# Fitting a minibinder to an LHH domain-containing protein

How can a small helical protein cover greasy side chains on a target while accommodating the charges and backbone groups beside them? That is the problem posed by this helical site on an LHH domain-containing protein from Komagataeibacter sucrofermentans.

Target sequence: MVGGAVERAAEGALPITEAVNEEIKAAKESISLIAKEVEPVVKAFKLDKSIVGEIITALASMGEANVYAEEGLKGAKVGEHAALIRSDIDLQQIDPVRHWTNAQRMERGLPPLTKTGELVELHRIGQKPNGPFAELTVDVFGDIAKAGNLFVKATGAVTELADFGKNASAYWRDRINAQTKQN

Starting 66-residue binder: QSSSSSSLLSDDDLKQLKRALRQAKEAYKVIIRAANNNDDDDDDDDDDDDDAAFLEFLRQALEQAQ

All structures and binding changes here come from computation, not measurement. Each mutant is built on and compared with the template, the best design so far. Replaced residues belong to the binder, and the residues they touch belong to the target.

## The target's loop and adjoining helices

Leu14, in the binder's first helix, rests against target Leu59, Ser61 and Met62. Does Leu14Glu make the binder weaker?

Prediction: Yes, much weaker, with no reliable bound arrangement. A carboxylate probably pays heavily for shedding water beside these greasy side chains.

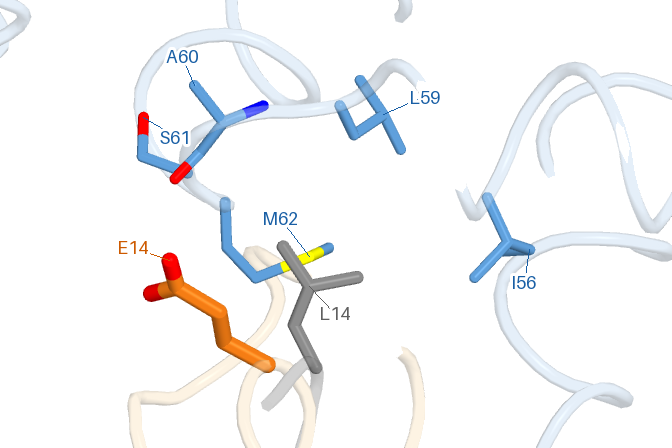
Leu14Glu overlaid on the template near target Leu59, Ser61 and Met62, with the old side chain gray, the new one orange and target residues blue. The close-ups each come from a single predicted structure, whose polar contacts are dashed; the text follows the consensus of the predictions, so the two can differ.

Besides Leu14's contacts, binder Lys18 hydrogen-bonds to the backbone of target Thr57 and Leu59, Leu21 touches Ile34, Gly53 and Ile56, and Leu62 touches Ala35 and Lys49. Is Leu14Phe/Lys18Met/Leu21Val/Leu62Tyr a good or bad idea for binding?

Prediction: Bad; binding drops sharply and no convincing complex emerges. Methionine cannot make lysine's side-chain hydrogen bonds, but no single replacement can be blamed.

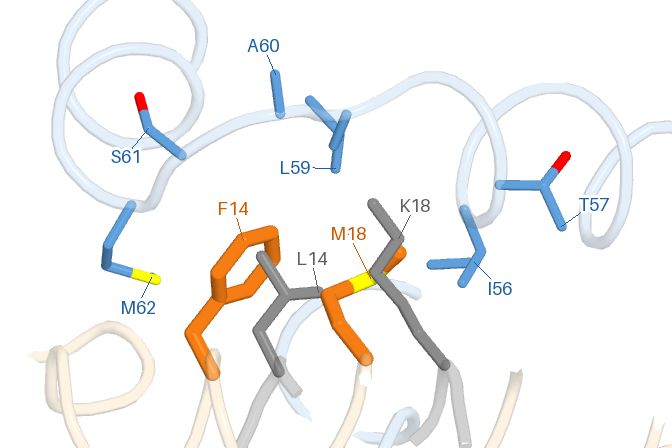
Leu14Phe and Lys18Met near target Ile56, Thr57, Leu59 and Met62.

Ala20 lies against target Leu33 and Ile34. Is Ala20His affinity-enhancing, affinity-reducing or neutral?

Prediction: Affinity-enhancing, so this becomes the template. Histidine keeps those contacts and hydrogen-bonds to target Glu37, as binder Gln16 now does too. A ring with polar nitrogens seems suited to this boundary between greasy and acidic surface.

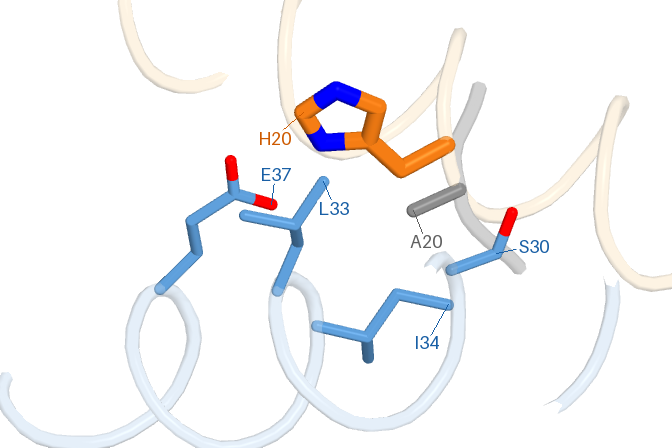
Ala20His beside target Leu33, Ile34 and Glu37.

Gln16 now hydrogen-bonds to target Glu37. How is binding affected by Gln16Arg?

Prediction: Hardly at all, and Gln16 stays. Arginine only grazes Glu37, so the opposite charges apparently bring no net gain.

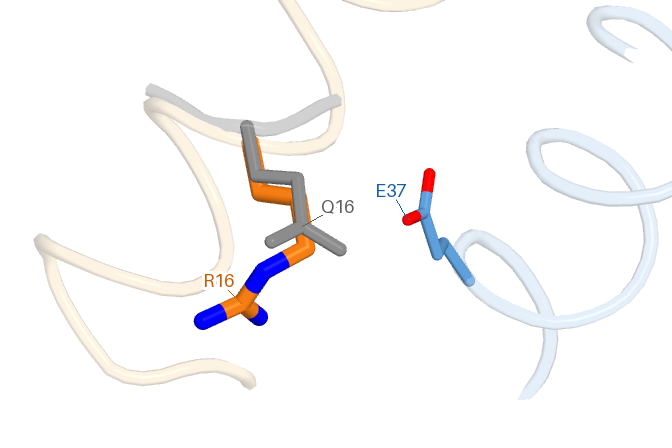
Gln16Arg near target Glu37.

## Along the binder's first helix

Binder Ile31 nestles against target Ala9, Ala10, Glu23 and Ile24. What does Ile31Trp do to affinity?

Prediction: It lowers it. Tryptophan keeps Ala9 and Ile24 and reaches Ala5, but loses Ala10 and Glu23. The broad ring probably fits this hollow less well.

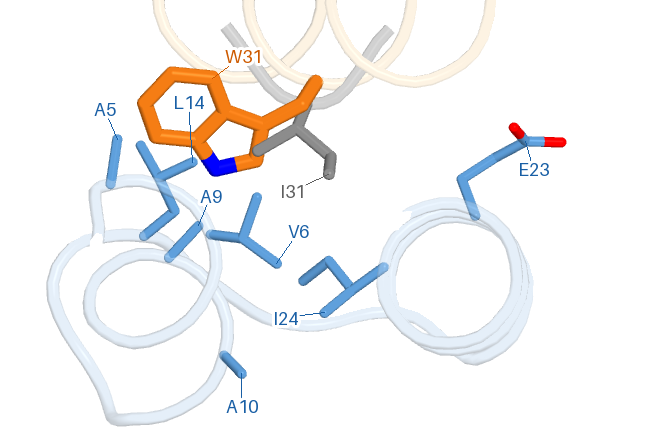
Ile31Trp among target Ala5, Ala9, Ala10, Glu23 and Ile24.

Leu21 contacts target Ile34. Does Leu21Tyr weaken binding?

Prediction: Yes, greatly, leaving no dependable placement for the binder. The space may be too tight for a rigid ring and its hydroxyl.

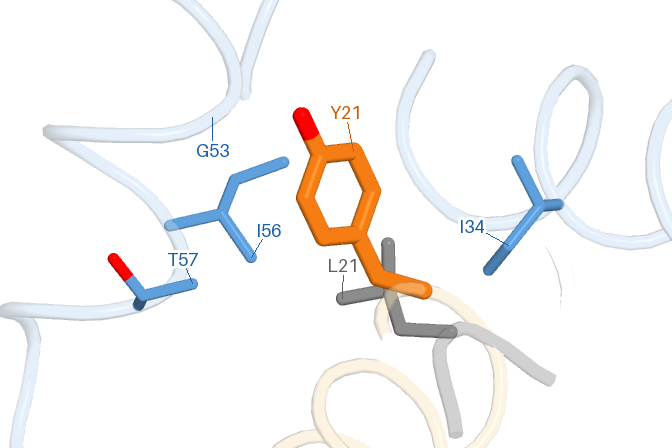
Leu21Tyr near target Ile34, Gly53, Ile56 and Thr57.

Ala24 just brushes target Ser30, Ile31 and Ile34. Is Ala24Glu a good move or a bad one?

Prediction: A very bad one; the model cannot settle on a complex. Alanine's light contact may conceal a cramped, greasy space that suits neither extra length nor charge.

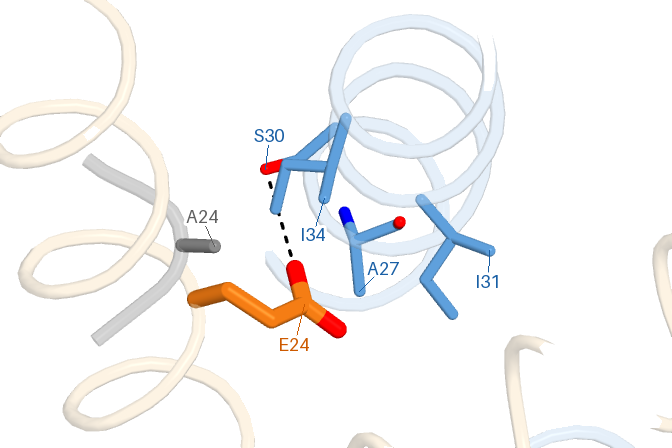
Ala24Glu facing target Ser30, Ile31 and Ile34.

## Across both binder helices

Leu21 meets target Ile34. In the binder's second helix, Arg59 touches target Ser50, Gln60 hydrogen-bonds to Arg8, and Gln64 to the Ala5 backbone. How would you classify Leu21Val/Arg59Pro/Gln60Glu/Gln64Glu?

Prediction: Strongly affinity-reducing, without a credible binding mode. Proline could disrupt the helix and valine could leave a gap, but their effects cannot be separated from those of the glutamates.

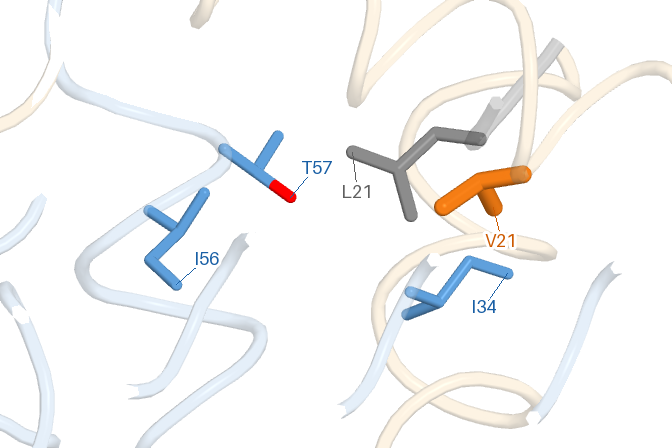
Leu21Val near target Ile34, Ile56 and Thr57.

Gln23 makes only glancing contact with target Ser30. How does binding respond to Gln23His?

Prediction: It holds steady, and the template is unchanged. Histidine is just as loosely engaged with Ser30, suggesting a peripheral position.

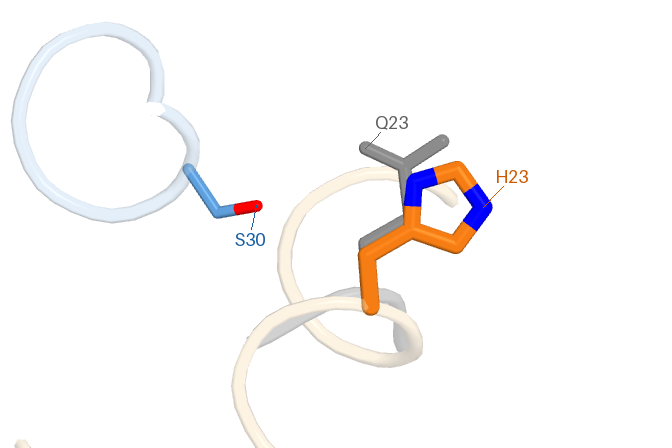
Gln23His near target Ser30.

Binder Leu8, in a loop, touches target Ala44, Phe45, Met62 and Ala65. Leu14 meets Ser61 and Met62, Leu62 meets Ile34, Ala35 and Val52, and Gln64 contacts Gly4 and Ala5. What does Leu8Trp/Leu14Ile/Leu62Ile/Gln64Tyr do to affinity?

Prediction: It lowers it steeply, and the binder's position becomes uncertain. Larger rings and altered branching may spoil the fit despite their hydrophobicity, though the responsible replacement is unknown.

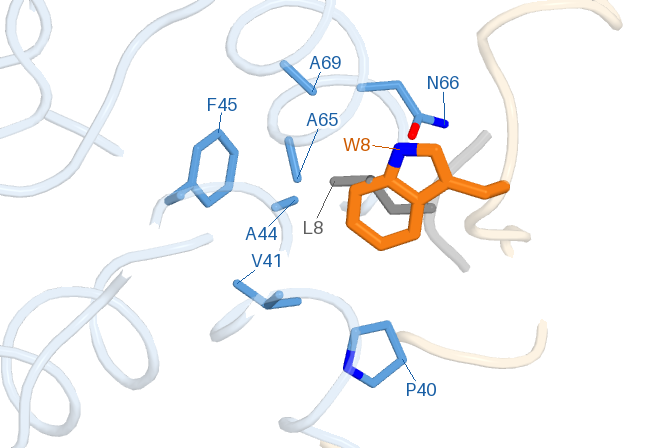
Leu8Trp near target Val41, Ala44, Phe45 and Ala65.

Ala24 still sits lightly against target Ser30, Ile31 and Ile34. Does Ala24Asn give a weaker binder?

Prediction: Yes, far weaker, with no trustworthy complex. Since neutral asparagine fares like glutamate, size or polarity is a likelier cause than charge alone. Asparagine also favors helices less than alanine does.

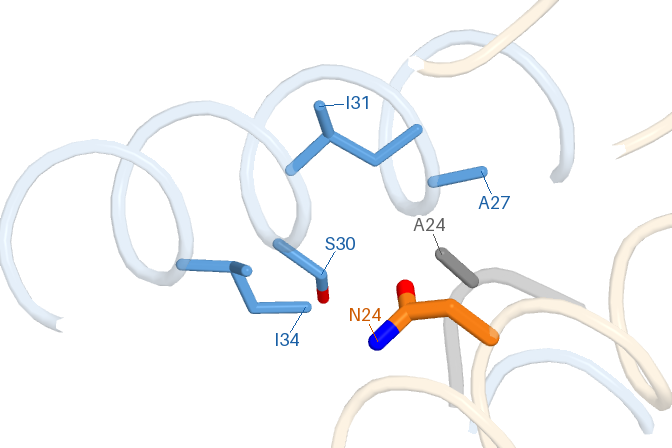
Ala24Asn facing target Ser30, Ile31 and Ile34.

Binder Ile31 contacts target Ala9, Ala10, Glu23 and Ile24. Is Ile31Ala good or bad for binding?

Prediction: Bad; binding drops. Alanine keeps only Glu23 and Ile24, and the binder shifts, losing the hydrogen bonds from Gln16 to target Glu37 and from Lys18 to the target's Ile56 backbone. In this template, isoleucine seems to fit better than either a much larger or a much smaller residue.

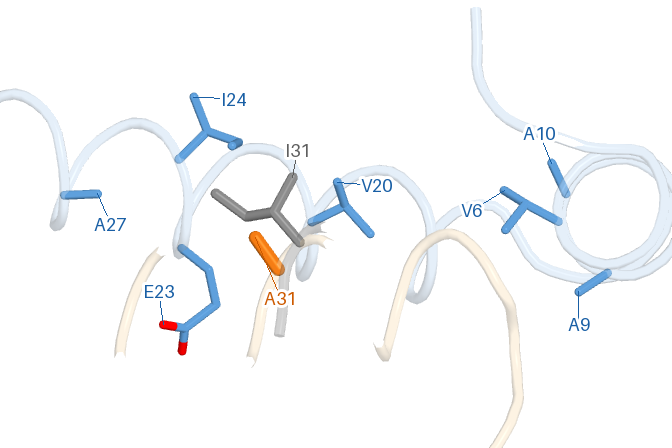
Ile31Ala near target Ala9, Ala10, Glu23 and Ile24.

## The binder's C-terminal end

The terminal Gln66 skims target Ala35 and Glu39. Is Gln66Arg enhancing, reducing or neutral?

Prediction: Neutral, so it is not kept. Arginine merely brushes Glu39 and Lys49, perhaps because a mobile chain end holds charge pairs poorly.

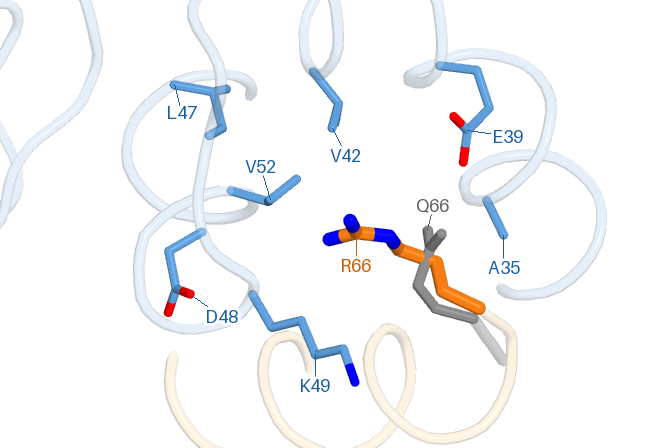
Gln66Arg near target Ala35, Glu39 and Lys49.

Leu62 sits against target Ile34, Ala35 and Val52. How is binding affected by Leu62Ser?

Prediction: Very negatively; no clear docking arrangement remains. Small, polar serine probably leaves this hydrophobic patch uncovered.

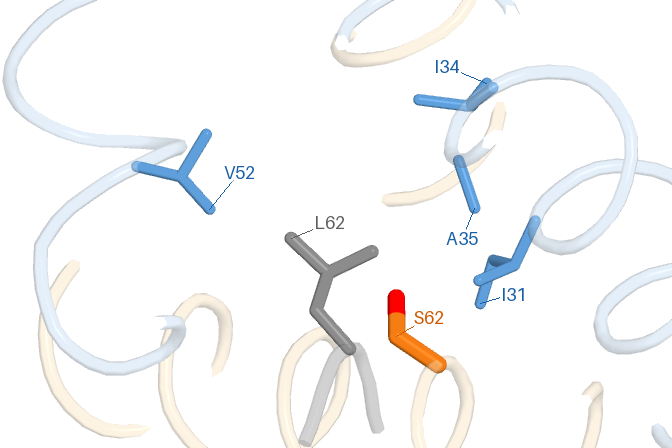
Leu62Ser near target Ile34, Ala35 and Val52.

## The target's loop and hydrophobic face

Leu14 touches target Ser61 and Met62. What does Leu14Phe alone do to affinity?

Prediction: It raises it, making this the template. Phenylalanine spans target Leu59, Ala60, Ser61 and Met62, although binder Asp11 loses its hydrogen bond to the Met62 backbone. Broader nonpolar coverage likely explains the gain, which was masked or absent in the earlier combination containing this replacement.

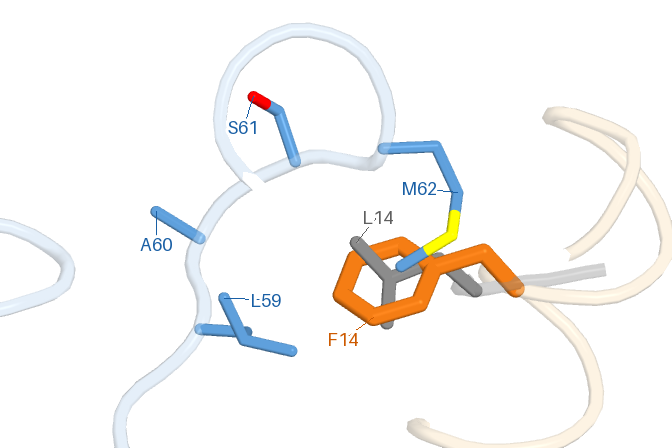
Leu14Phe against target Leu59, Ala60, Ser61 and Met62.

Leu17 is surrounded by target Ile34, Glu37, Val38 and Ile56. Does Leu17Asn weaken binding?

Prediction: Yes, severely, and the complex cannot be placed with confidence. An amide is probably a poor substitute among these largely hydrophobic neighbors.

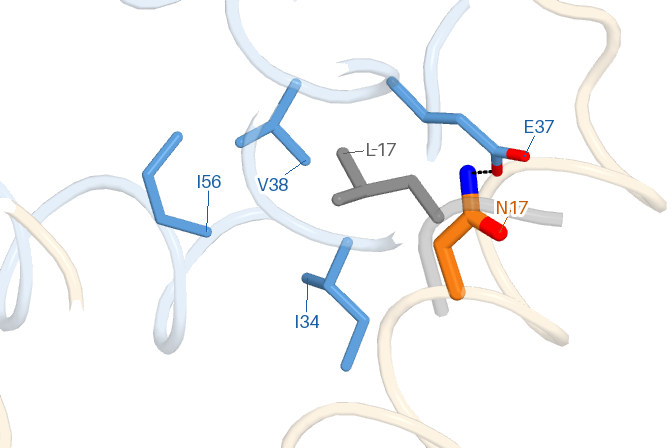
Leu17Asn among target Ile34, Glu37, Val38 and Ile56.

Binder Ile31 touches target Ala9, Ala10, Glu23 and Ile24, while Ala34 grazes Gly12, Ala13 and Val20. Leu58 meets target Gly53, and Leu62 meets Ile34 and Ala35. Is Ile31Ala/Ala34Arg/Leu58Phe/Leu62Tyr a good or bad idea?

Prediction: Good; affinity rises and all four are kept. Phe58 spreads over target Ile31, Ile34, Val52, Gly53 and Ile56, and Tyr62 reaches Ala35, Val38, Lys49 and Val52. Binder Ala31 retains only target Ile24, while Arg34 touches Ala19. The rings may fill the hydrophobic face well enough to offset Ile31Ala, which was unfavorable alone, but no individual replacement can be credited.

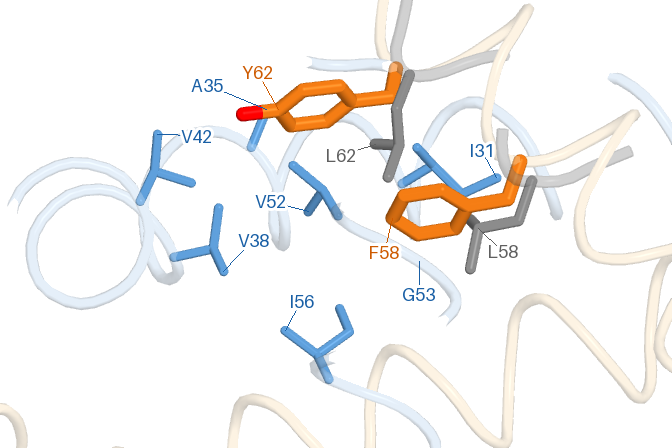
Leu58Phe and Leu62Tyr against target Ile31, Val38, Val52 and Ile56.

## What the target wants

The best design carries Leu14Phe/Ala20His/Ile31Ala/Ala34Arg/Leu58Phe/Leu62Tyr. Its interface is confidently modelled, and it is predicted to bind far better than the start.

Final sequence: QSSSSSSLLSDDDFKQLKRHLRQAKEAYKVAIRRANNNDDDDDDDDDDDDDAAFLEFFRQAYEQAQ

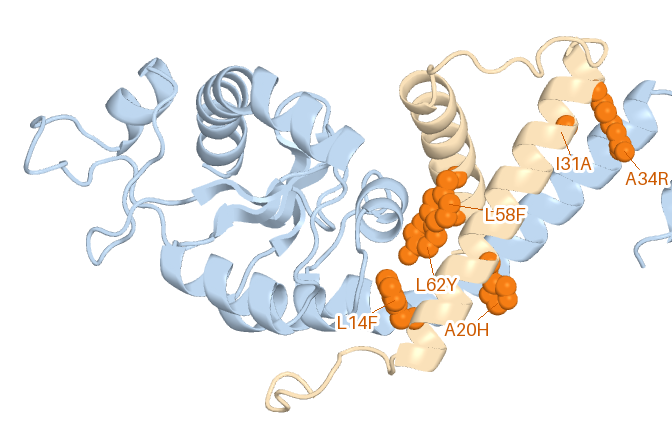
The final complex, with the target pale blue, the binder pale orange and side chains differing from the start as orange spheres.

The predictions favor a closely fitted hydrophobic center. Binder Leu17 and Leu21 cover target Ile34 and its neighbors, with small Ala24 against target Ile31. Aromatic side chains suit binder position 14, on the target's Leu59 to Met62 loop, and, as part of a combination, positions 58 and 62 around target Val52.

At the margins, the favored design pairs binder His20 and Gln16 with target Glu37, Lys18 with the backbone of target Ile56, Thr57 and Leu59, and Asp51 with target Lys128. The tested replacements at binder positions 16, 23 and 66 offer no predicted gain.

The predictions argue against glutamate at binder position 14, small polar residues at 17 or 62, tyrosine at 21, larger polar residues at 24, and tryptophan at 31 or alanine introduced there on its own.